# A nanobody against UPF0473 protein stu1961

The only tryptophan of UPF0473 protein stu1961 lay in a helix, at a site where hydrophobic side chains mingled with acidic ones. All structures and binding effects described here were computed, and none was measured.

Target sequence: MSHNHDHNHDHEVITLVDEQGNETLFEILLTIDGREEFGKNYVLLVPAGAEEDADGEIEIQAYSFTENEDGTEGDLQPIPEDSDAEWDMIEEVFNSFIDEN

Starting nanobody: EVQLLESGGGEVQPGGSLRLSCAASGFTFSRNIMSWYRQAPGKQREWVSVILFLGGTNYAESVKGRFTISRDNAKNTLYLQMSSLRAEDTAVYYCAKNDNFSSNTRKVRPGYWGQGTLVTVKP

Modelled complex:
């Protein structure tokens, strides 16, 4: 019984590159299968350096992605700021994940 | 019910060491960002350190190189190893669990606190 555990392999890391070529390492907190409702998947990230803001708060970044025709995962895309349904879903799913007892 | 119980505080000489513990229950410890805060007499509570799911850590500049945060998910316990203690480290130390994520702020922050454990570094 070594496979049913809260060892969630979504704890992997990913490197993102901005438009200026700057690389930042992120921990993957959670992936979300949104294909049925939104036609896309989602990934939630936090900077691996855990850089604090002035009040000790941590930013959670979220992106969407789709599967390419060859079965590989497509590039991460920003989620529009005004896509309330997507952001509400992300909030609900993530908060359920961290509150599960 | 979220419960956080700090222990390990006490009186110590300058340059000394202490290990604080925080026993957690009422939530899935391994799925939560955990942090330490402290509050000195007459001051606002200040952030000390944070630890992420995969063990990524960060520290307030004032404690970098002297304090080490760690977690033991099997025991639902958060730790703070304090070394090279100074008089200015005298404070009540609090264990904290993050509150819920809000899509409006895109951030998590501490929302649940223990009662604290007092660390006194002799002048």
């Amino acid at each position: 019984m070594s496979h049913n555990h809260d060892h969630n392999h979504d704890h992997e890391v990913i490197t993102l590159v901005d438009e200026q070529g700057n690389e930042t390492l992120f921990e993957i907190l959670l992936t979300i299968d949104g294909r049925e409702e939104f036609g896309k998947n989602y990934v939630l990230l936090v900077p691996a350096g855990a850089e604090e803001d002035a009040d000790g708060e941590i930013e959670i970044q979220a992106y969407s992605f789709t599967e390419n025709e060859d079965g590989t995962e497509g590039d991460l895309q920003p989620i529009p700021e005004d896509s309330d349904a997507e952001w509400d879903m992300i909030e609900e799913v993530f908060n359920s994940f961290i509150d599960e007892n | 019910e979220v419960q956080l119980l700090e222990s390990g505080g006490g009186e110590v000489q300058p340059g000394g060491s202490l290990r604080l513990s925080c026993a957690a229950s009422g939530f899935t410890f391994s799925r939560n960002i955990m942090s330490w805060y402290r509050q000195a007499p007459g001051k606002q509570r200040e952030w000390v350190s944070v630890i992420l799911f995969l063990g990524g850590t960060n520290y307030a500049e004032s404690v970098k190189g002297r304090f080490t945060i760690s977690r033991d998910n099997a025991k639902n316990t958060l730790y703070l190893q304090m070394s090279s203690l100074r008089a200015e480290d005298t404070a009540v130390y609090y264990c904290a669990k993050n509150d819920n994520f809000s899509s409006n702020t895109r951030k998590v922050r501490p929302g649940y606190w223990g009662q604290g454990t007092l660390v006194t570094v002799k002048p």

Numbering is sequential along each chain, not by an antibody scheme. Each candidate derived from the parent, the best design so far.

## Across the binding loops

L54T, combined with N32W/R106N/V108L, brought a large predicted loss in complex formation. In the parent, CDR2 Leu54 lay against target His11 and Glu27, while CDR3 Arg106 paired with target Glu81. The candidate could not be placed reliably, so the cause remained open.

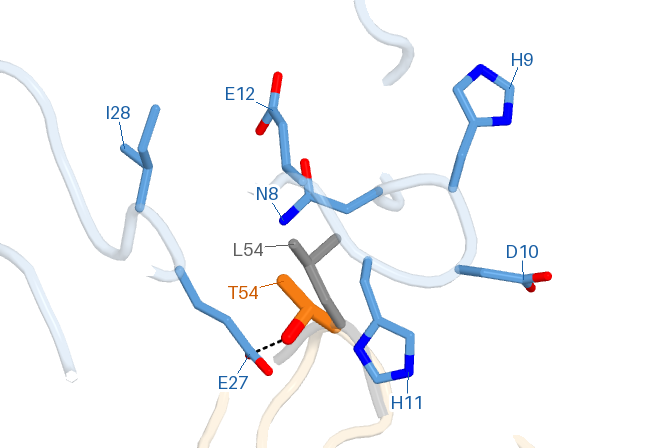
L54T near target His11, Glu12 and Glu27, with the old side chain gray, the new one orange and target residues blue. Throughout, dashed lines are the polar contacts of just the one model drawn; the text follows the consensus of the predictions, so the two can differ.

With V50F/L52N/Y59W/N100D, predicted binding went down sharply. In CDR2, Val50 had touched target Ile58, and Leu52 target Val46. No dependable pose emerged, although burying a polar asparagine among such groups could have been costly.

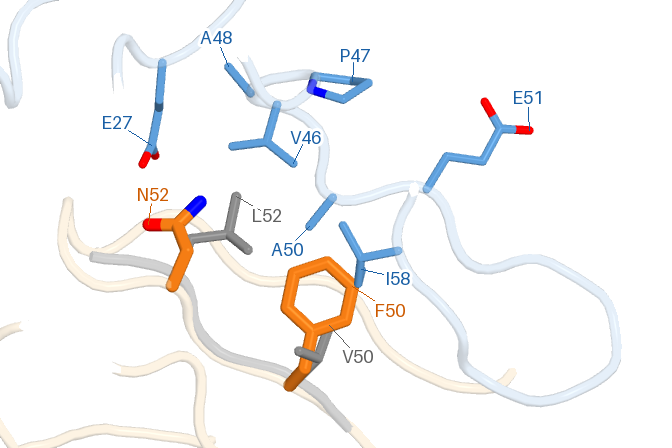
L52N/V50F laid onto the parent's pose, near target Glu27, Val46 and Ile58.

After T57V/K97Y/F101H/R106L, the modelled interface was much less stable and its geometry uncertain. CDR3 Phe101 had rested on target Ile60 and Phe94. Histidine is more polar, and leucine could not replace Arg106's salt bridge, but neither effect was isolated.

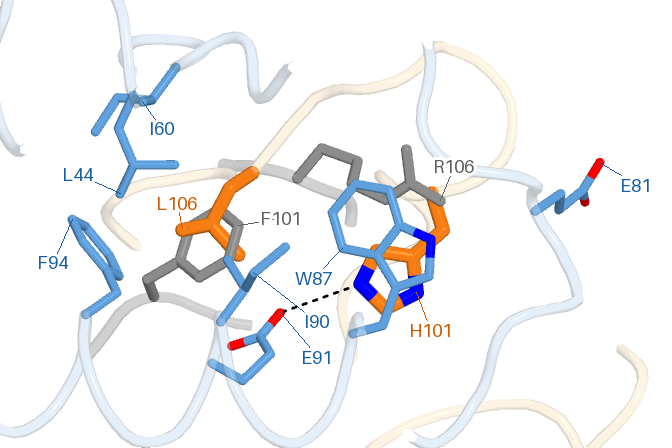
R106L/F101H near target Ile60, Glu81, Trp87 and Phe94.

## Along the target's helix

N100T left predicted binding about as it was. This CDR3 position withdrew to the edge of contact with target Asn95. Elsewhere, binder Val108 reached target Phe94, perhaps offsetting lost polar contacts in CDR1. The parent was retained.

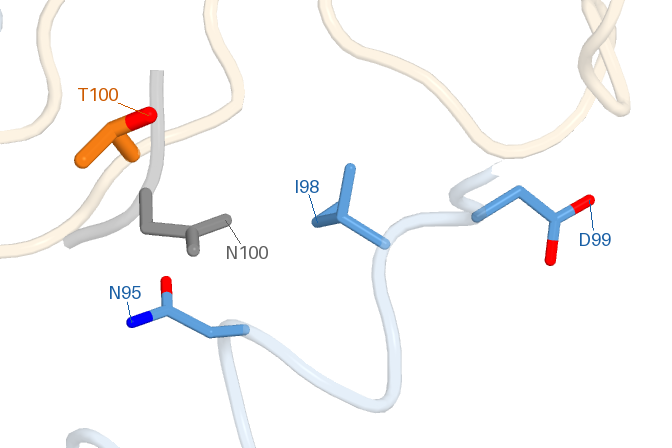
N100T near target Asn95, Ile98 and Asp99.

For R31N, the computed verdict was favorable, and this candidate became the parent. CDR1 Asn31 still lay against target Phe97, without arginine's salt bridge to target Glu100. The shorter side chain may have let other loops settle, since hydrogen bonds appeared from binder Phe53's backbone to target Glu27 and from binder Lys97 to target Ile98's backbone.

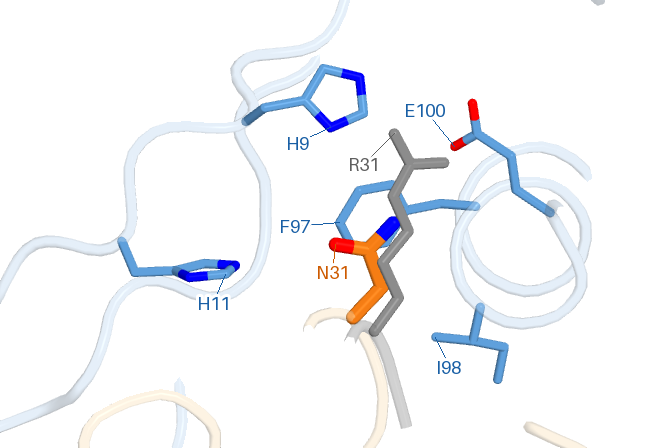
R31N near target Phe97, Ile98 and Glu100.

For F101L, binding was expected to deteriorate greatly. Leucine still touched target Ile60 and Phe94 and kept the backbone hydrogen bond to Asn95, but no longer packed against Glu91. Hydrophobicity alone seemed insufficient, and the broad aromatic ring probably filled this space better.

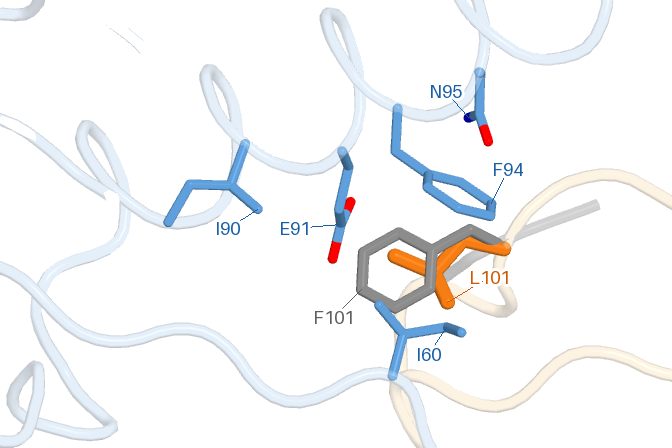
F101L near target Ile60, Glu91 and Phe94.

## The strands and flanking acidic residues

The predicted consequence of G26Y/N32S/R106F/K107M was a large loss of binding, with no trustworthy pose. The CDR3 mutations removed the positive charges paired with target Glu81 and Asp53, a plausible penalty on an acidic surface, though the CDR1 mutations may have contributed.

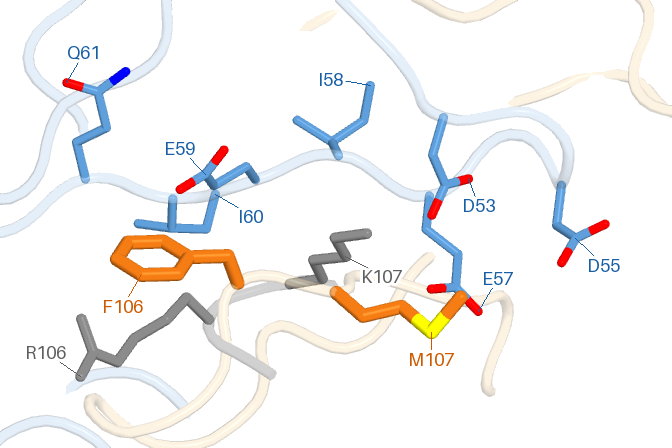
R106F/K107M laid onto the parent's pose, near target Asp53, Glu57 and Glu59.

With L52Y, predicted binding stayed roughly level. Leucine had contacted target Glu27, Val46, Ala48 and Ala50, whereas tyrosine retained only Val46. New hydrogen bonds from binder Asn31 may have compensated. The parent was unchanged.

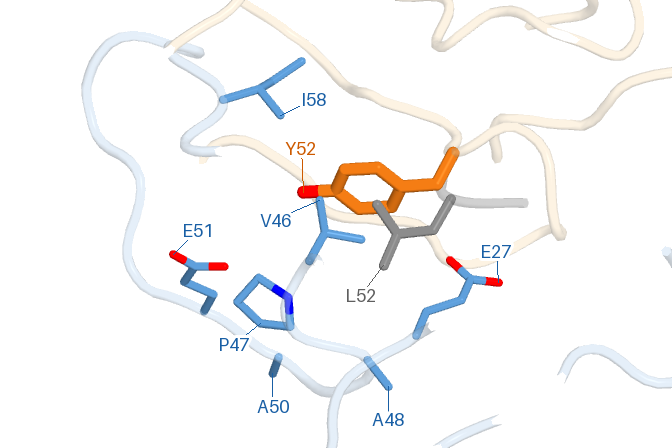
L52Y near target Glu27, Val46 and Ala50.

After N31R/L52F/N98S/N104D, the interface was predicted to be far less stable. Binder Arg31 regained its salt bridge but reversed the earlier favorable mutation, while Phe52 shifted toward target Leu29 and Ile58. Backbone hydrogen bonds from binder Thr28 and Phe53 disappeared, suggesting that CDR1 and CDR2 sat less well.

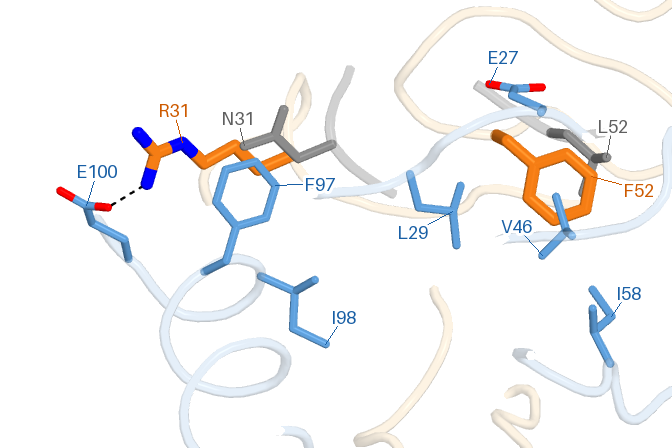
L52F/N31R near target Leu29, Val46, Phe97 and Glu100.

S103I greatly weakened predicted binding. This CDR3 serine had hydrogen-bonded to target Glu91 through its hydroxyl and backbone. Isoleucine packed against target Trp87 and Glu91 without those bonds, probably leaving the carboxylate covered but poorly satisfied.

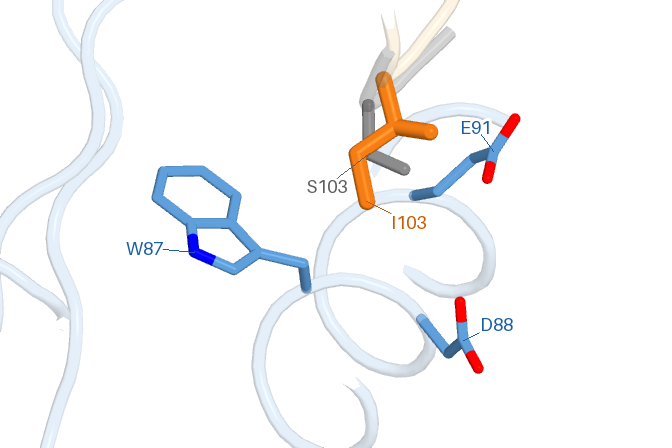
S103I near target Trp87, Asp88 and Glu91.

The computed verdict on T28L/V50W/G55K/G56K was strongly unfavorable. Binder Leu28 lost threonine's hydrogen bonds to target Glu100, and Trp50 merely preserved contact with target Ile58. Binder Lys56 exchanged glycine's bond to target Glu27 for contact with Ala48. Neither lysine formed a salt bridge, despite the target's acidity.

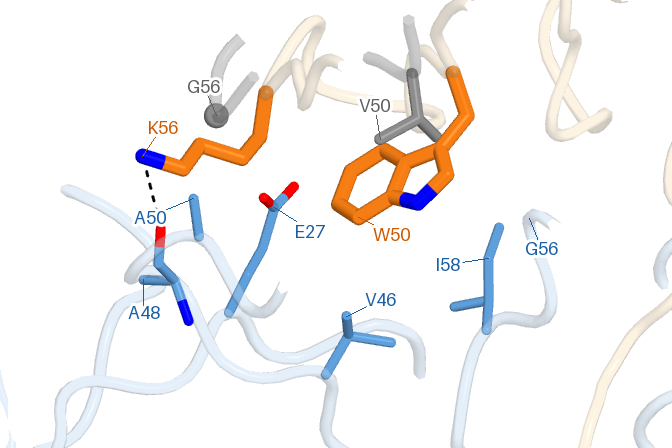
V50W/G56K near target Glu27, Ala48 and Ile58.

For T28V/L52I/F53Y/F101E, predicted binding deteriorated severely, and the binder's placement was unresolved. Replacing Phe101 with a carboxylate beside target Phe94 and Glu91 was a likely liability, though the accompanying mutations prevented firm attribution.

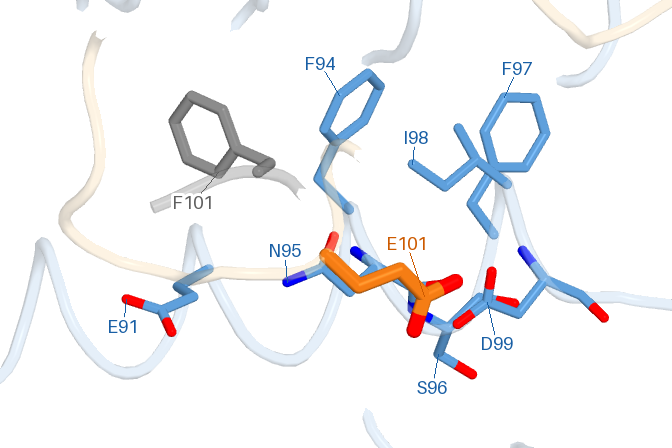
F101E laid onto the parent's pose, near target Glu91, Phe94 and Asn95.

## The CDR2 and CDR3 contact surfaces

I33L/F53L/N100Y/S103K made little predicted difference to complex formation and was not carried forward. Binder Leu33 and Leu53 touched target Leu29, and Tyr100 met target Asn95. Lys103 kept the backbone bond to target Glu91 and added a salt bridge to Asp88. Contacts lost at binder Thr28 and Val50 may have cancelled any benefit.

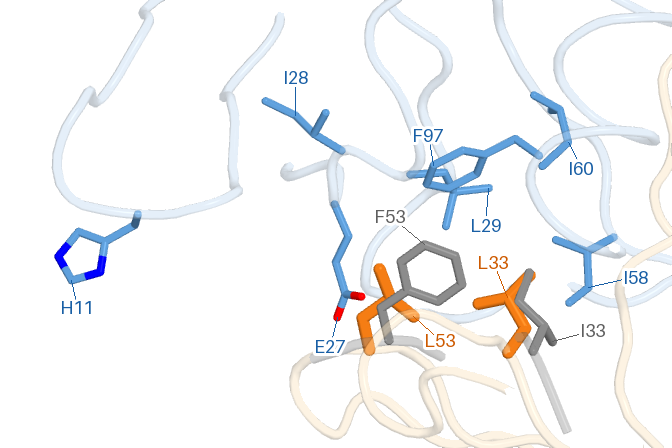
F53L/I33L near target Glu27, Leu29 and Phe97.

With L52Y/G56N/N98Y/V108I, predicted binding went up, giving a new parent. Binder Tyr52 and Tyr98 both reached target Ile58, while Asn56 traded glycine's bond to target Glu27 for packing against Ala48. Binder Ile108 kept valine's contacts and extended to target Phe94. Fuller hydrophobic coverage plausibly helped, but the gain belonged to the set, since L52Y alone had been neutral.

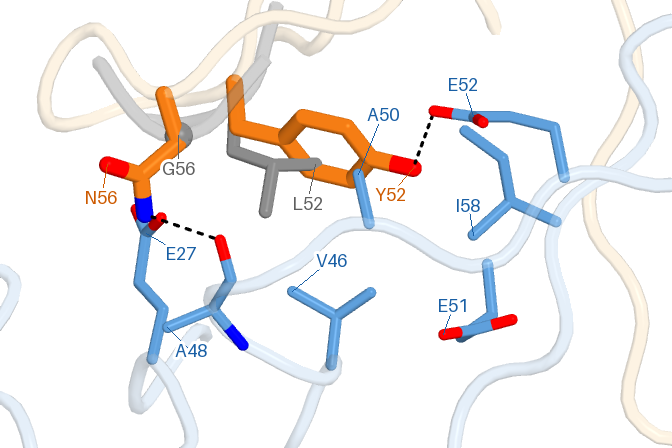
L52Y/G56N near target Val46, Ala48 and Ile58.

After F53L/L54G/S102D/S103K, the modelled interface was more stable, and this candidate became the parent. Binder Leu53 and Gly54 gave up some packing but preserved their backbone bonds to target Glu27. Lys103 again bridged to target Asp88, whereas Asp102 sat near the like-charged target Glu91. F53L and S103K had also appeared in a neutral candidate, so these contacts did not fully explain the gain.

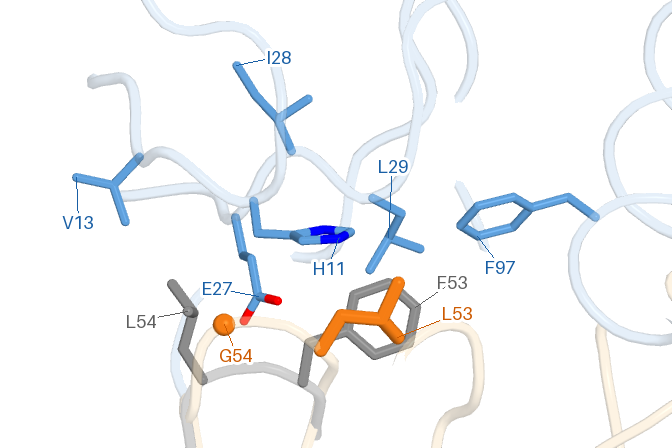
F53L/L54G near target His11, Glu27 and Phe97.

F27Y/Y52L/K103I/R106V weakened predicted binding substantially. Binder Tyr27 remained peripheral, and Leu52 lost tyrosine's hydrogen bond to target Ala50. Ile103 and Val106 still touched target Trp87 but forfeited the salt bridges to Asp88 and Glu81. As with S103I, the backbone bond to target Glu91 vanished, suggesting again that packing could not replace polar pairing here.

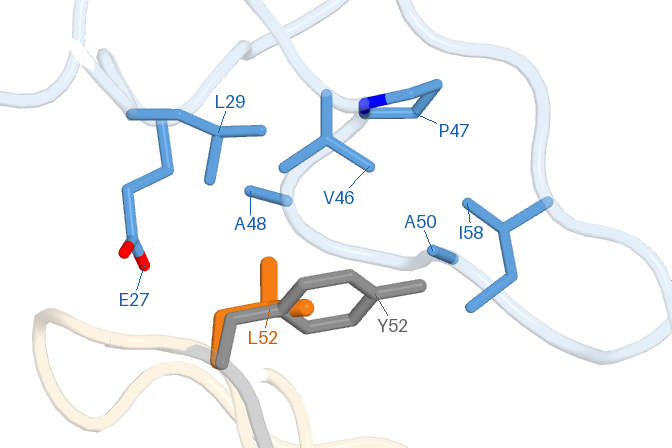
Y52L near target Glu27, Val46 and Ala50.

## What the target wanted from a binder

The best design carried R31N/L52Y/F53L/L54G/G56N/N98Y/S102D/S103K/V108I. Its interface was modelled with confidence, and it was predicted to bind far better than the starting nanobody.

Final sequence: EVQLLESGGGEVQPGGSLRLSCAASGFTFSNNIMSWYRQAPGKQREWVSVIYLGGNTNYAESVKGRFTISRDNAKNTLYLQMSSLRAEDTAVYYCAKYDNFDKNTRKIRPGYWGQGTLVTVKP

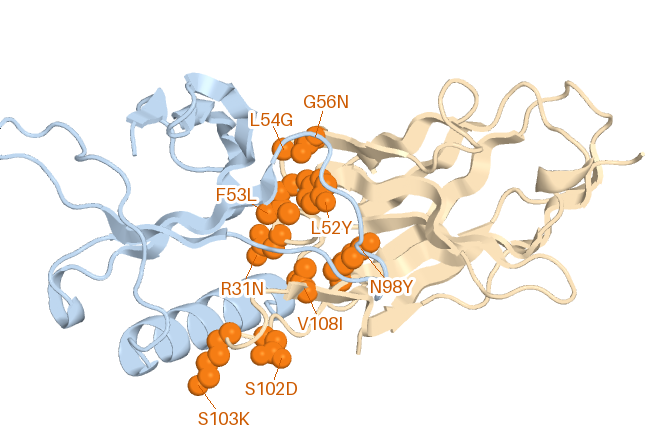
The final complex, with the target pale blue, the binder pale orange and side chains differing from the start as orange spheres.

The predictions favored a hydrophobic center bordered by polar partners. Binder Phe101 supplied an aromatic ring against target Ile60 and Phe94, while Tyr52, Tyr98 and Ile108, adopted together, surrounded target Ile58. Binder position 103 suited serine or lysine, which preserved the backbone bond to target Glu91. Binder Lys103, Arg106, Lys107 and Arg109 met target Asp88, Glu81, Asp53 and Glu57, respectively. Backbone hydrogen bonds tied CDR2 to target Glu27 and CDR3 to target Ile58 and Ile60.

Positive charge was not favored everywhere, since asparagine outperformed arginine at binder position 31. The clearest substitutions to avoid in the binder were leucine at 101 and isoleucine at 103. Replacing Arg106 also always accompanied a large predicted loss, although it was never tested alone.